Interface review of a minibinder against a Flavobacteriales plasmid stabilization protein

The target is a plasmid stabilization protein from Flavobacteriales.

Target sequence: MKPIFWSKESIVSIQNIYDYIVEKSPQNADLVVDTLFDLGDKLNIFPEKNPKEPLYNQDSIKFFPKWNFKIVYRIEKDRIYILDVFSTLKNPKNFRI

Starting binder sequence: MIRRIELIPYAEMIDASNGAIYVNREKLEADEVLYRRFKDAIDAGEPVEIDGLRLYVIPRPPN

Folding the sequences together gives this model.
């Protein structure tokens, strides 16, 4: 199976998700982030089965949905590279800042 | 005990398959508490193993 790497952008997005949730529910913030890490860490099992990410519109760039989040990754020759994690809810672009 | 979430503000990349976190030296040095904890590893250039995670302190990127 290909090794899995999390990009800086995806790490920053995980931090932003945690910071947003923790103000409302510290328990849910831990659960959400732990779950997103666990799911992302397993993307190499059947990486080709997930749908293409419309924003990038490239065959090699897929997403895995969980709750209102998407884990966006690229299938490279020698690795799975997680590009970003963002919300499918209203204006997810602002969530990342 | 250090969890992966606590290192995210300092991380440049995670190699999940090898349990490795690459942390930014400059950001780590700016956090006095964490710097003191990892000073020996930073000085020796050795990775630090905490709770099954390997921490690599990388130099400041070029530019």
């Amino acid at each position: 199976m290909k090794p899995i790497f999390w990009s800086k952008e995806s790490i920053v997005s995980i931090q932003n998700i945690y910071d947003y949730i923790v103000e409302k529910s510290p328990q849910n913030a831990d659960l959400v982030v732990d779950t997103l890490f666990d799911l992302g860490d397993k993307l190499n099992i059947f990486p080709e089965k997930n749908p293409k990410e419309p924003l990038y519109n490239q065959d090699s760039i897929k997403f895995f949905p969980k709750w209102n989040f998407k884990i966006v990754y690229r299938i490279e020759k020698d690795r799975i590279y997680i590009l970003d994690v963002f919300s499918t809810l209203k204006n997810p672009k602002n969530f990342r800042i | 005990m250090i969890r992966r979430i606590e290192l995210i503000p300092y991380a440049e990349m995670i190699d999940a398959s090898n349990g490795a976190i690459y942390v930014n030296r400059e950001k780590l040095e700016a956090d006095e508490v964490l710097y003191r904890r990892f000073k020996d590893a930073i000085d020796a250039g050795e990775p630090v193993e905490i709770d099954g995670l390997r921490l690599y302190v990388i130099p400041r990127p070029p530019n």

Every structure and binding outcome described here is a computational prediction, not a measurement.

The first variant, E12L in the binder's first strand, is predicted to bind worse than the starting design. Binder E12 lies against target K8, forming a salt bridge and a backbone hydrogen bond with it. With leucine, the binder has no reliable placement, plausibly because a hydrocarbon side chain cannot pair with the lysine's charge. The starting design remains the parent.

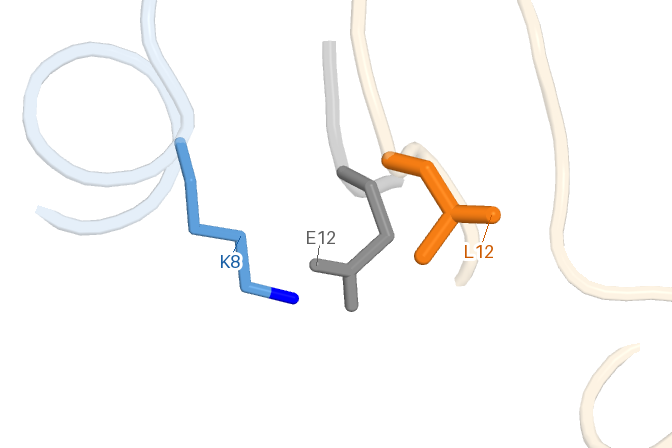
E12L beside target K8, with the old side chain in gray, the new one in orange and the target in blue. Each close-up shows one of several predicted models, with close polar atoms joined by dashes; the text goes by what most predictions agree on, which may be fewer bonds.

I8K/E12Q is strongly disfavored by the calculation. In the parent, I8 of the first helix touches target I11, I14, Q15 and F37. Lysine would bring a charge to this largely nonpolar patch, while glutamine would forfeit the salt bridge to target K8. Either could explain why no convincing complex emerges.

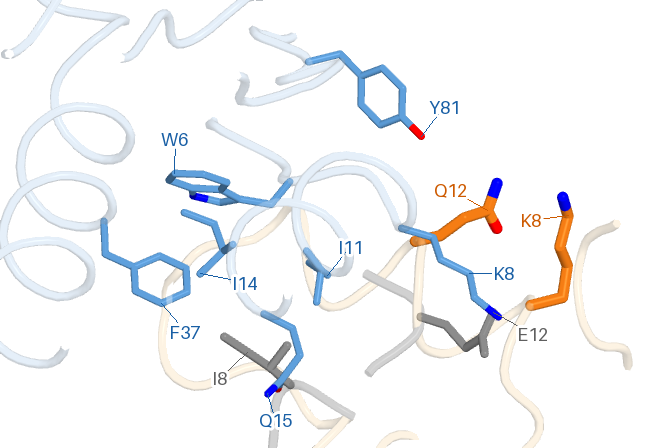
I8K/E12Q laid onto the parent's pose, near target K8, I11, I14, Q15 and F37.

I8A scores far above the parent and replaces it. Alanine keeps only the contact with target Q15, while binder I5 gains target I14 and binder A16 loses target D41. The smaller side chain may let the helix settle more comfortably, and alanine also suits helical backbones. A residue that touches more of the target is not necessarily a better fit.

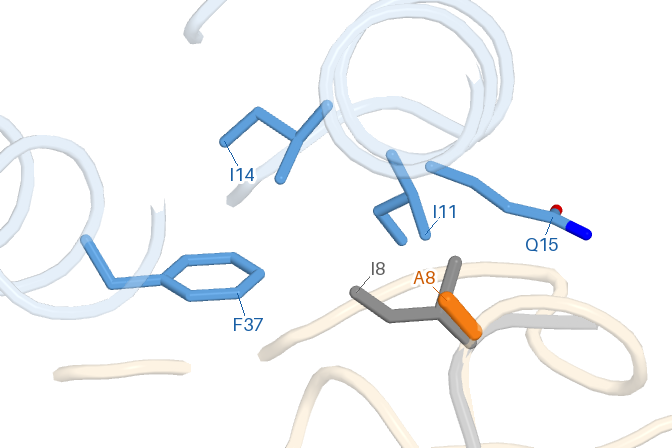
I8A with target I11, I14, Q15 and F37.

R3K/E12N/D15R is predicted to weaken binding greatly. The parent's loop residue R3 pairs with target D30 and D34, E12 pairs with target K8, and strand residue D15 rests on target F5. The variant cannot be placed with confidence. Removing both acids and adding arginine may make the strand too positive near target K8, though the edits cannot be separated.

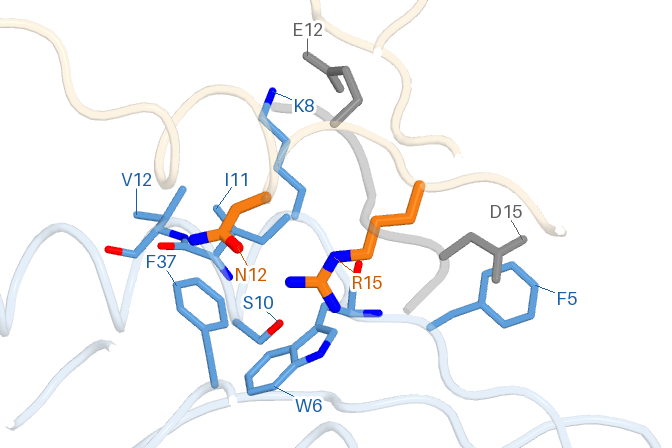
D15R and E12N laid onto the parent's pose, near target F5, W6, K8 and I11.

The calculation disfavors M13N, also in the first strand. Methionine lies against target F5, whereas asparagine only grazes target W6 and I11, and binder I14 loses touch with target F37. A short, polar amide is probably a poor substitute for a flexible, nonpolar chain beside an aromatic ring.

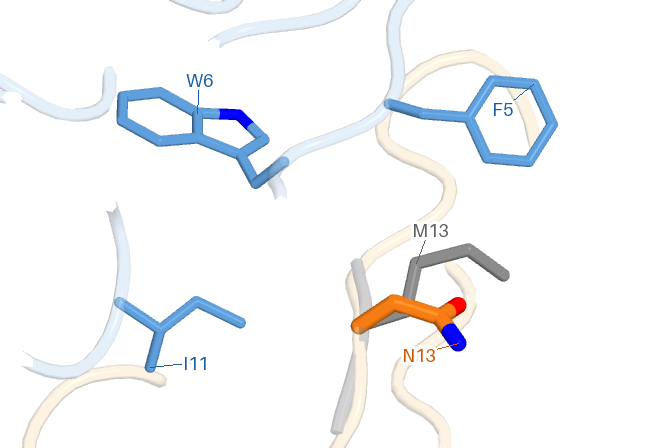
M13N with target F5, W6 and I11.

R4L/G45A/V57K is predicted to bind much better and becomes the parent, carrying I8A with it. In the first helix, leucine keeps arginine's contact with target F37 but gives up its salt bridge to target D41. The binder's tail now joins in, with R60 pairing with target D41 and N63 hydrogen bonding to target D34. Binder R3 loses target D34, and binder I5 trades target I14 and V33 for Q15.

Binder positions 45, in a loop, and 57, in the fourth strand, make no lasting target contact before or after. Leucine may suit the aromatic surface while making room for the tail, but no variant isolates its contribution.

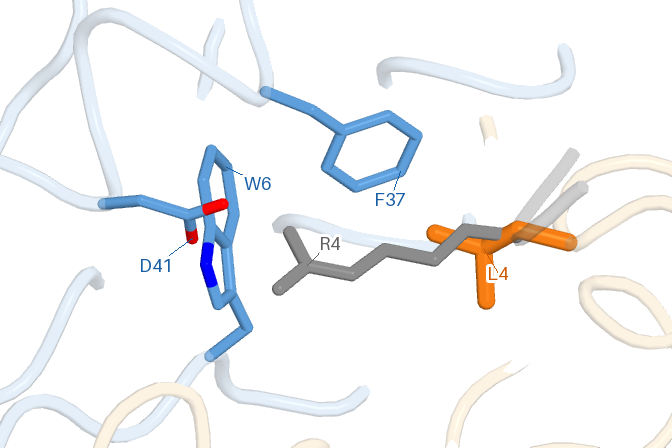
R4L with target W6, F37 and D41.

L4I/I14F/A16I scores far below this parent. Binder position 4 still touches target F37, but the pose shifts. Binder I14 originally makes a backbone hydrogen bond to target W6 and nestles against target W6 and I11. Phenylalanine loses these contacts, and the new isoleucine at binder position 16 takes them over, abandoning alanine's partner, target I4. This suggests that the strand slips by two residues. Binder P9 and A11 lose their contacts and E12 its backbone bond, and gains at binder R3 and I5 apparently do not compensate.

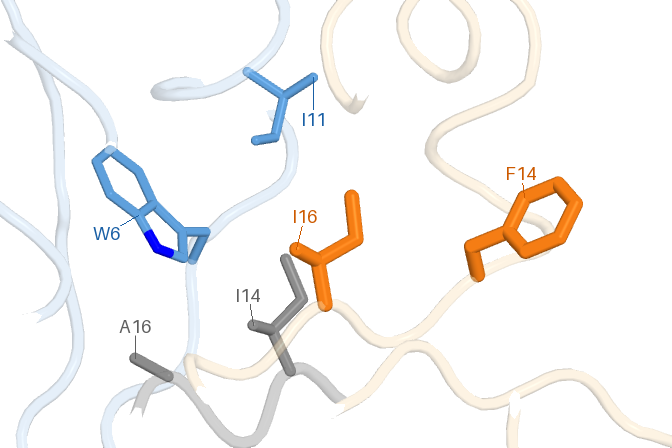
A16I and I14F with target W6 and I11, the old binder laid onto the new pose.

L34M/A41L, in the third helix, is predicted to be beneficial, and both edits pass into the parent. Neither position steadily touches the target in either design, but binder I14 regains contact with target F37. An adjustment within the binder's fold is possible, although the contacts do not establish the cause.

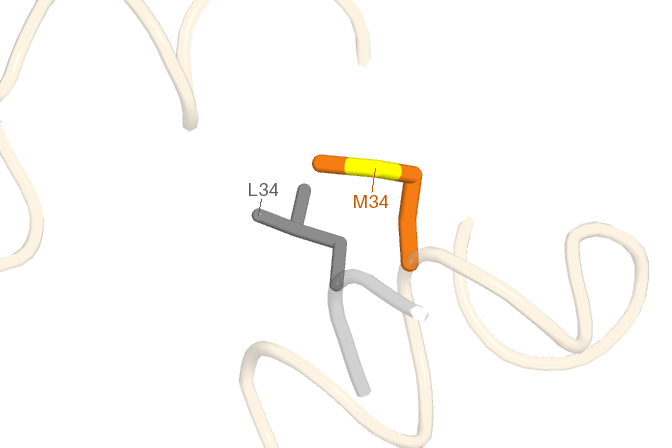
L34M, with no target residue close enough to be drawn.

P9L/A16I/S17F is predicted to be highly deleterious. In the parent, helix residue P9 touches target Q15. Binder loop residues A16 and S17 both hydrogen bond to the backbone of target I4 and lie against target I4 and P3, respectively. The variant has no dependable bound arrangement. Larger side chains may crowd this loop, and phenylalanine lacks serine's hydroxyl, but the proline edit could also matter.

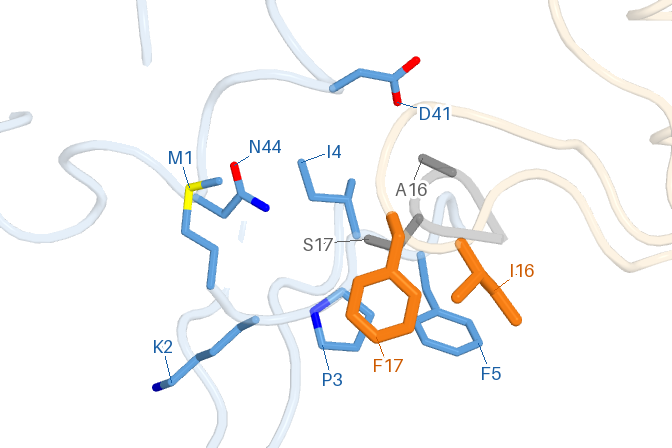
A16I and S17F near target P3, I4, F5, D41 and N44.

With I14V/R60F, binding is predicted to be much weaker. Valine preserves the backbone bond to target W6 and the contacts with target W6 and I11, but no longer reaches target F37. In the tail, phenylalanine loses the salt bridge to target D41 and finds no steady partner. Both losses are plausible contributors.

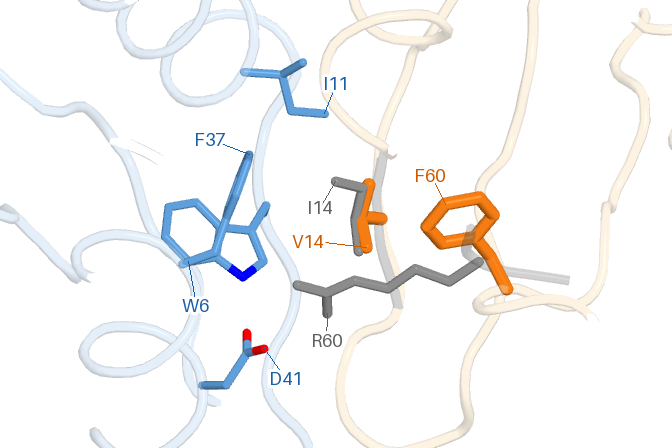
I14V/R60F with target W6, I11, F37 and D41.

R3M is predicted to be roughly neutral, so the parent is kept. The salt bridge to target D30 disappears and methionine makes no persistent contact, while binder I5 picks up target V33. That charge pair may contribute little, or the new contact may offset its loss.

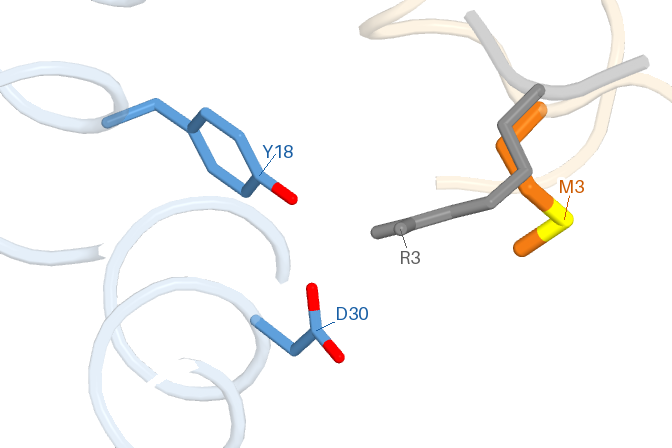
R3M with target Y18 and D30.

The calculation heavily disfavors L4W/D15F/A16I. The parent's L4, D15 and A16 sit against target F37, F5 and I4, respectively, and enlarging them together leaves the binder's placement uncertain. Crowding is a reasonable inference, since a nonpolar surface need not have room for larger nonpolar partners.

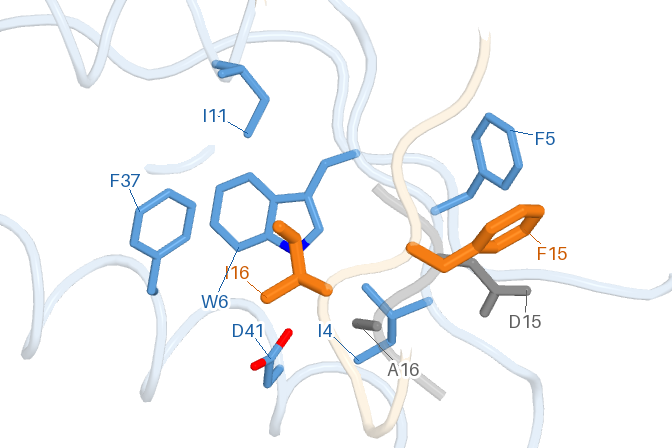
A16I and D15F near target I4, F5, W6 and F37.

D15P is predicted to bind far worse than the parent. Proline still touches target F5, and binder A16 gains target D41. However, binder P9 loses target Q15, A11 loses target I11, and E12 loses its backbone bond to target K8. Proline restricts the backbone and has no amide hydrogen, so it probably distorts the strand and displaces the residues before it.

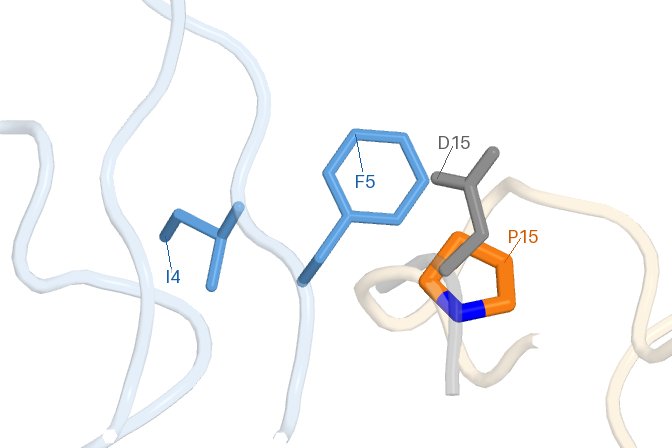
D15P with target I4 and F5.

I14W/S17I/K27W scores far below the parent, with no trustworthy pose. Tryptophan may be too large for binder I14's place among target W6, I11 and F37, and isoleucine lacks the hydroxyl that binder S17 offers the backbone of target I4. Replacing K27, in the binder's second helix, removes a like charge near target K8, but any benefit is hidden in this combination.

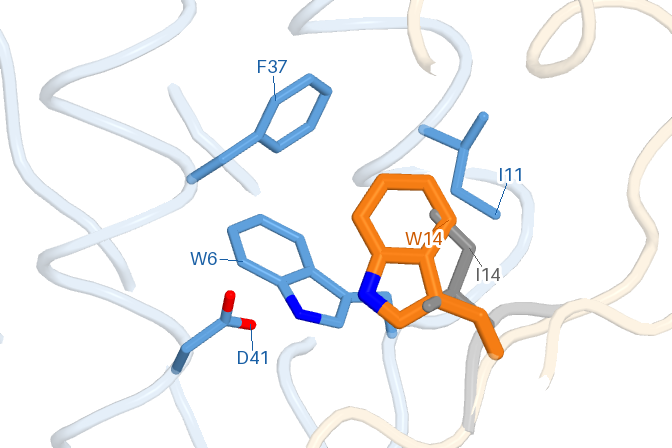
I14W with target W6, I11, F37 and D41.

For E12D/S17V/R60N, the prediction is a large loss of binding. Aspartate keeps the charge but has less reach toward target K8, valine's side chain cannot hydrogen bond to target I4, and asparagine cannot form a salt bridge with target D41. The modelled complex is too uncertain to show which change matters most.

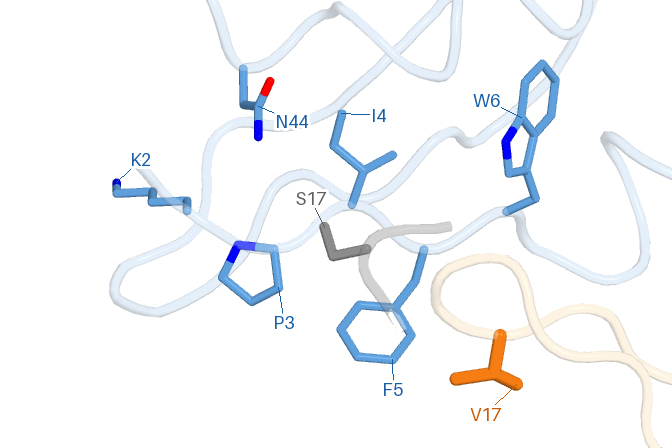
S17V laid onto the parent's pose, near target P3, I4, F5 and N44.

E12F/A16P is sharply disfavored by the calculation. Phenylalanine removes the acid paired with target K8, and proline may disrupt the backbone pairing with target I4. Both ends of the strand would then be compromised, which could explain the lack of a well-defined complex.

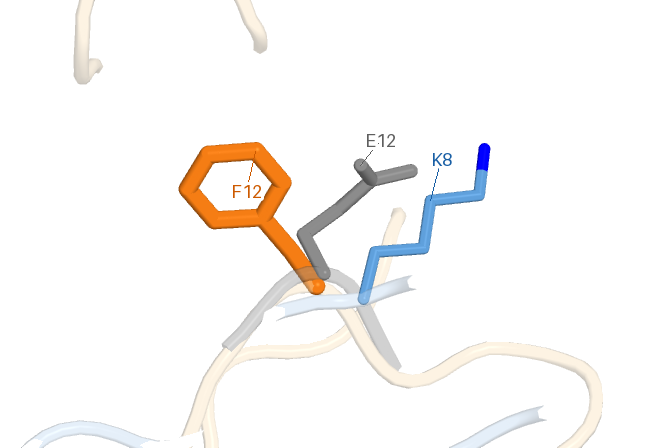
E12F laid onto the parent's pose beside target K8.

The best design overall is R4L/I8A/L34M/A41L/G45A/V57K. It is predicted to bind far better than the start, and its interface is modelled with confidence.

Final binder sequence: MIRLIELAPYAEMIDASNGAIYVNREKLEADEVMYRRFKDLIDAAEPVEIDGLRLYKIPRPPN

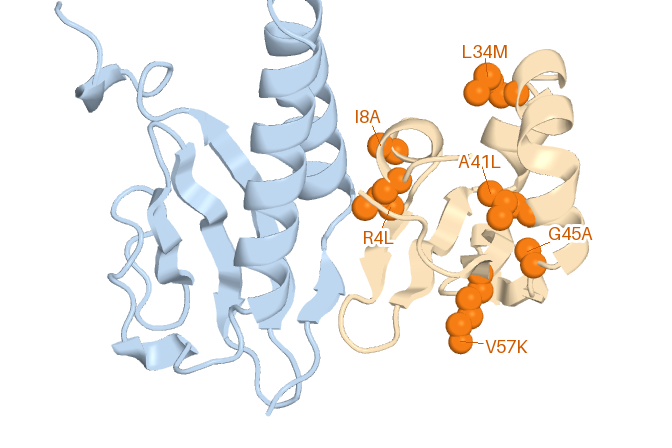
The whole final complex, with the target in pale blue, the binder in pale orange and side chains that differ from the start as orange spheres.

Against this target, the predictions favor a binder strand and adjoining loop whose E12, I14 and A16 pair through the backbone with target K8, W6 and I4. On the binder, they prefer glutamate at 12 for target K8, methionine at 13 for target F5, and isoleucine at 14 for target W6, I11 and F37. Small residues, alanine and a hydrogen-bonding serine, appear to suit binder positions 16 and 17, although the evidence at 14, 16 and 17 comes only from combined edits.

In the binder's first helix, the calculation favors a small alanine at 8. The best design also sets leucine 4 against target F37, arginine 60 against target D41, and asparagine 63 against target D34 and D38, though their individual worth is untested. The salt bridge from binder R3 appears dispensable. The predictions argue against proline within the pairing strand, loss of the acid facing target K8, and combinations that add bulk at binder positions 14 to 17.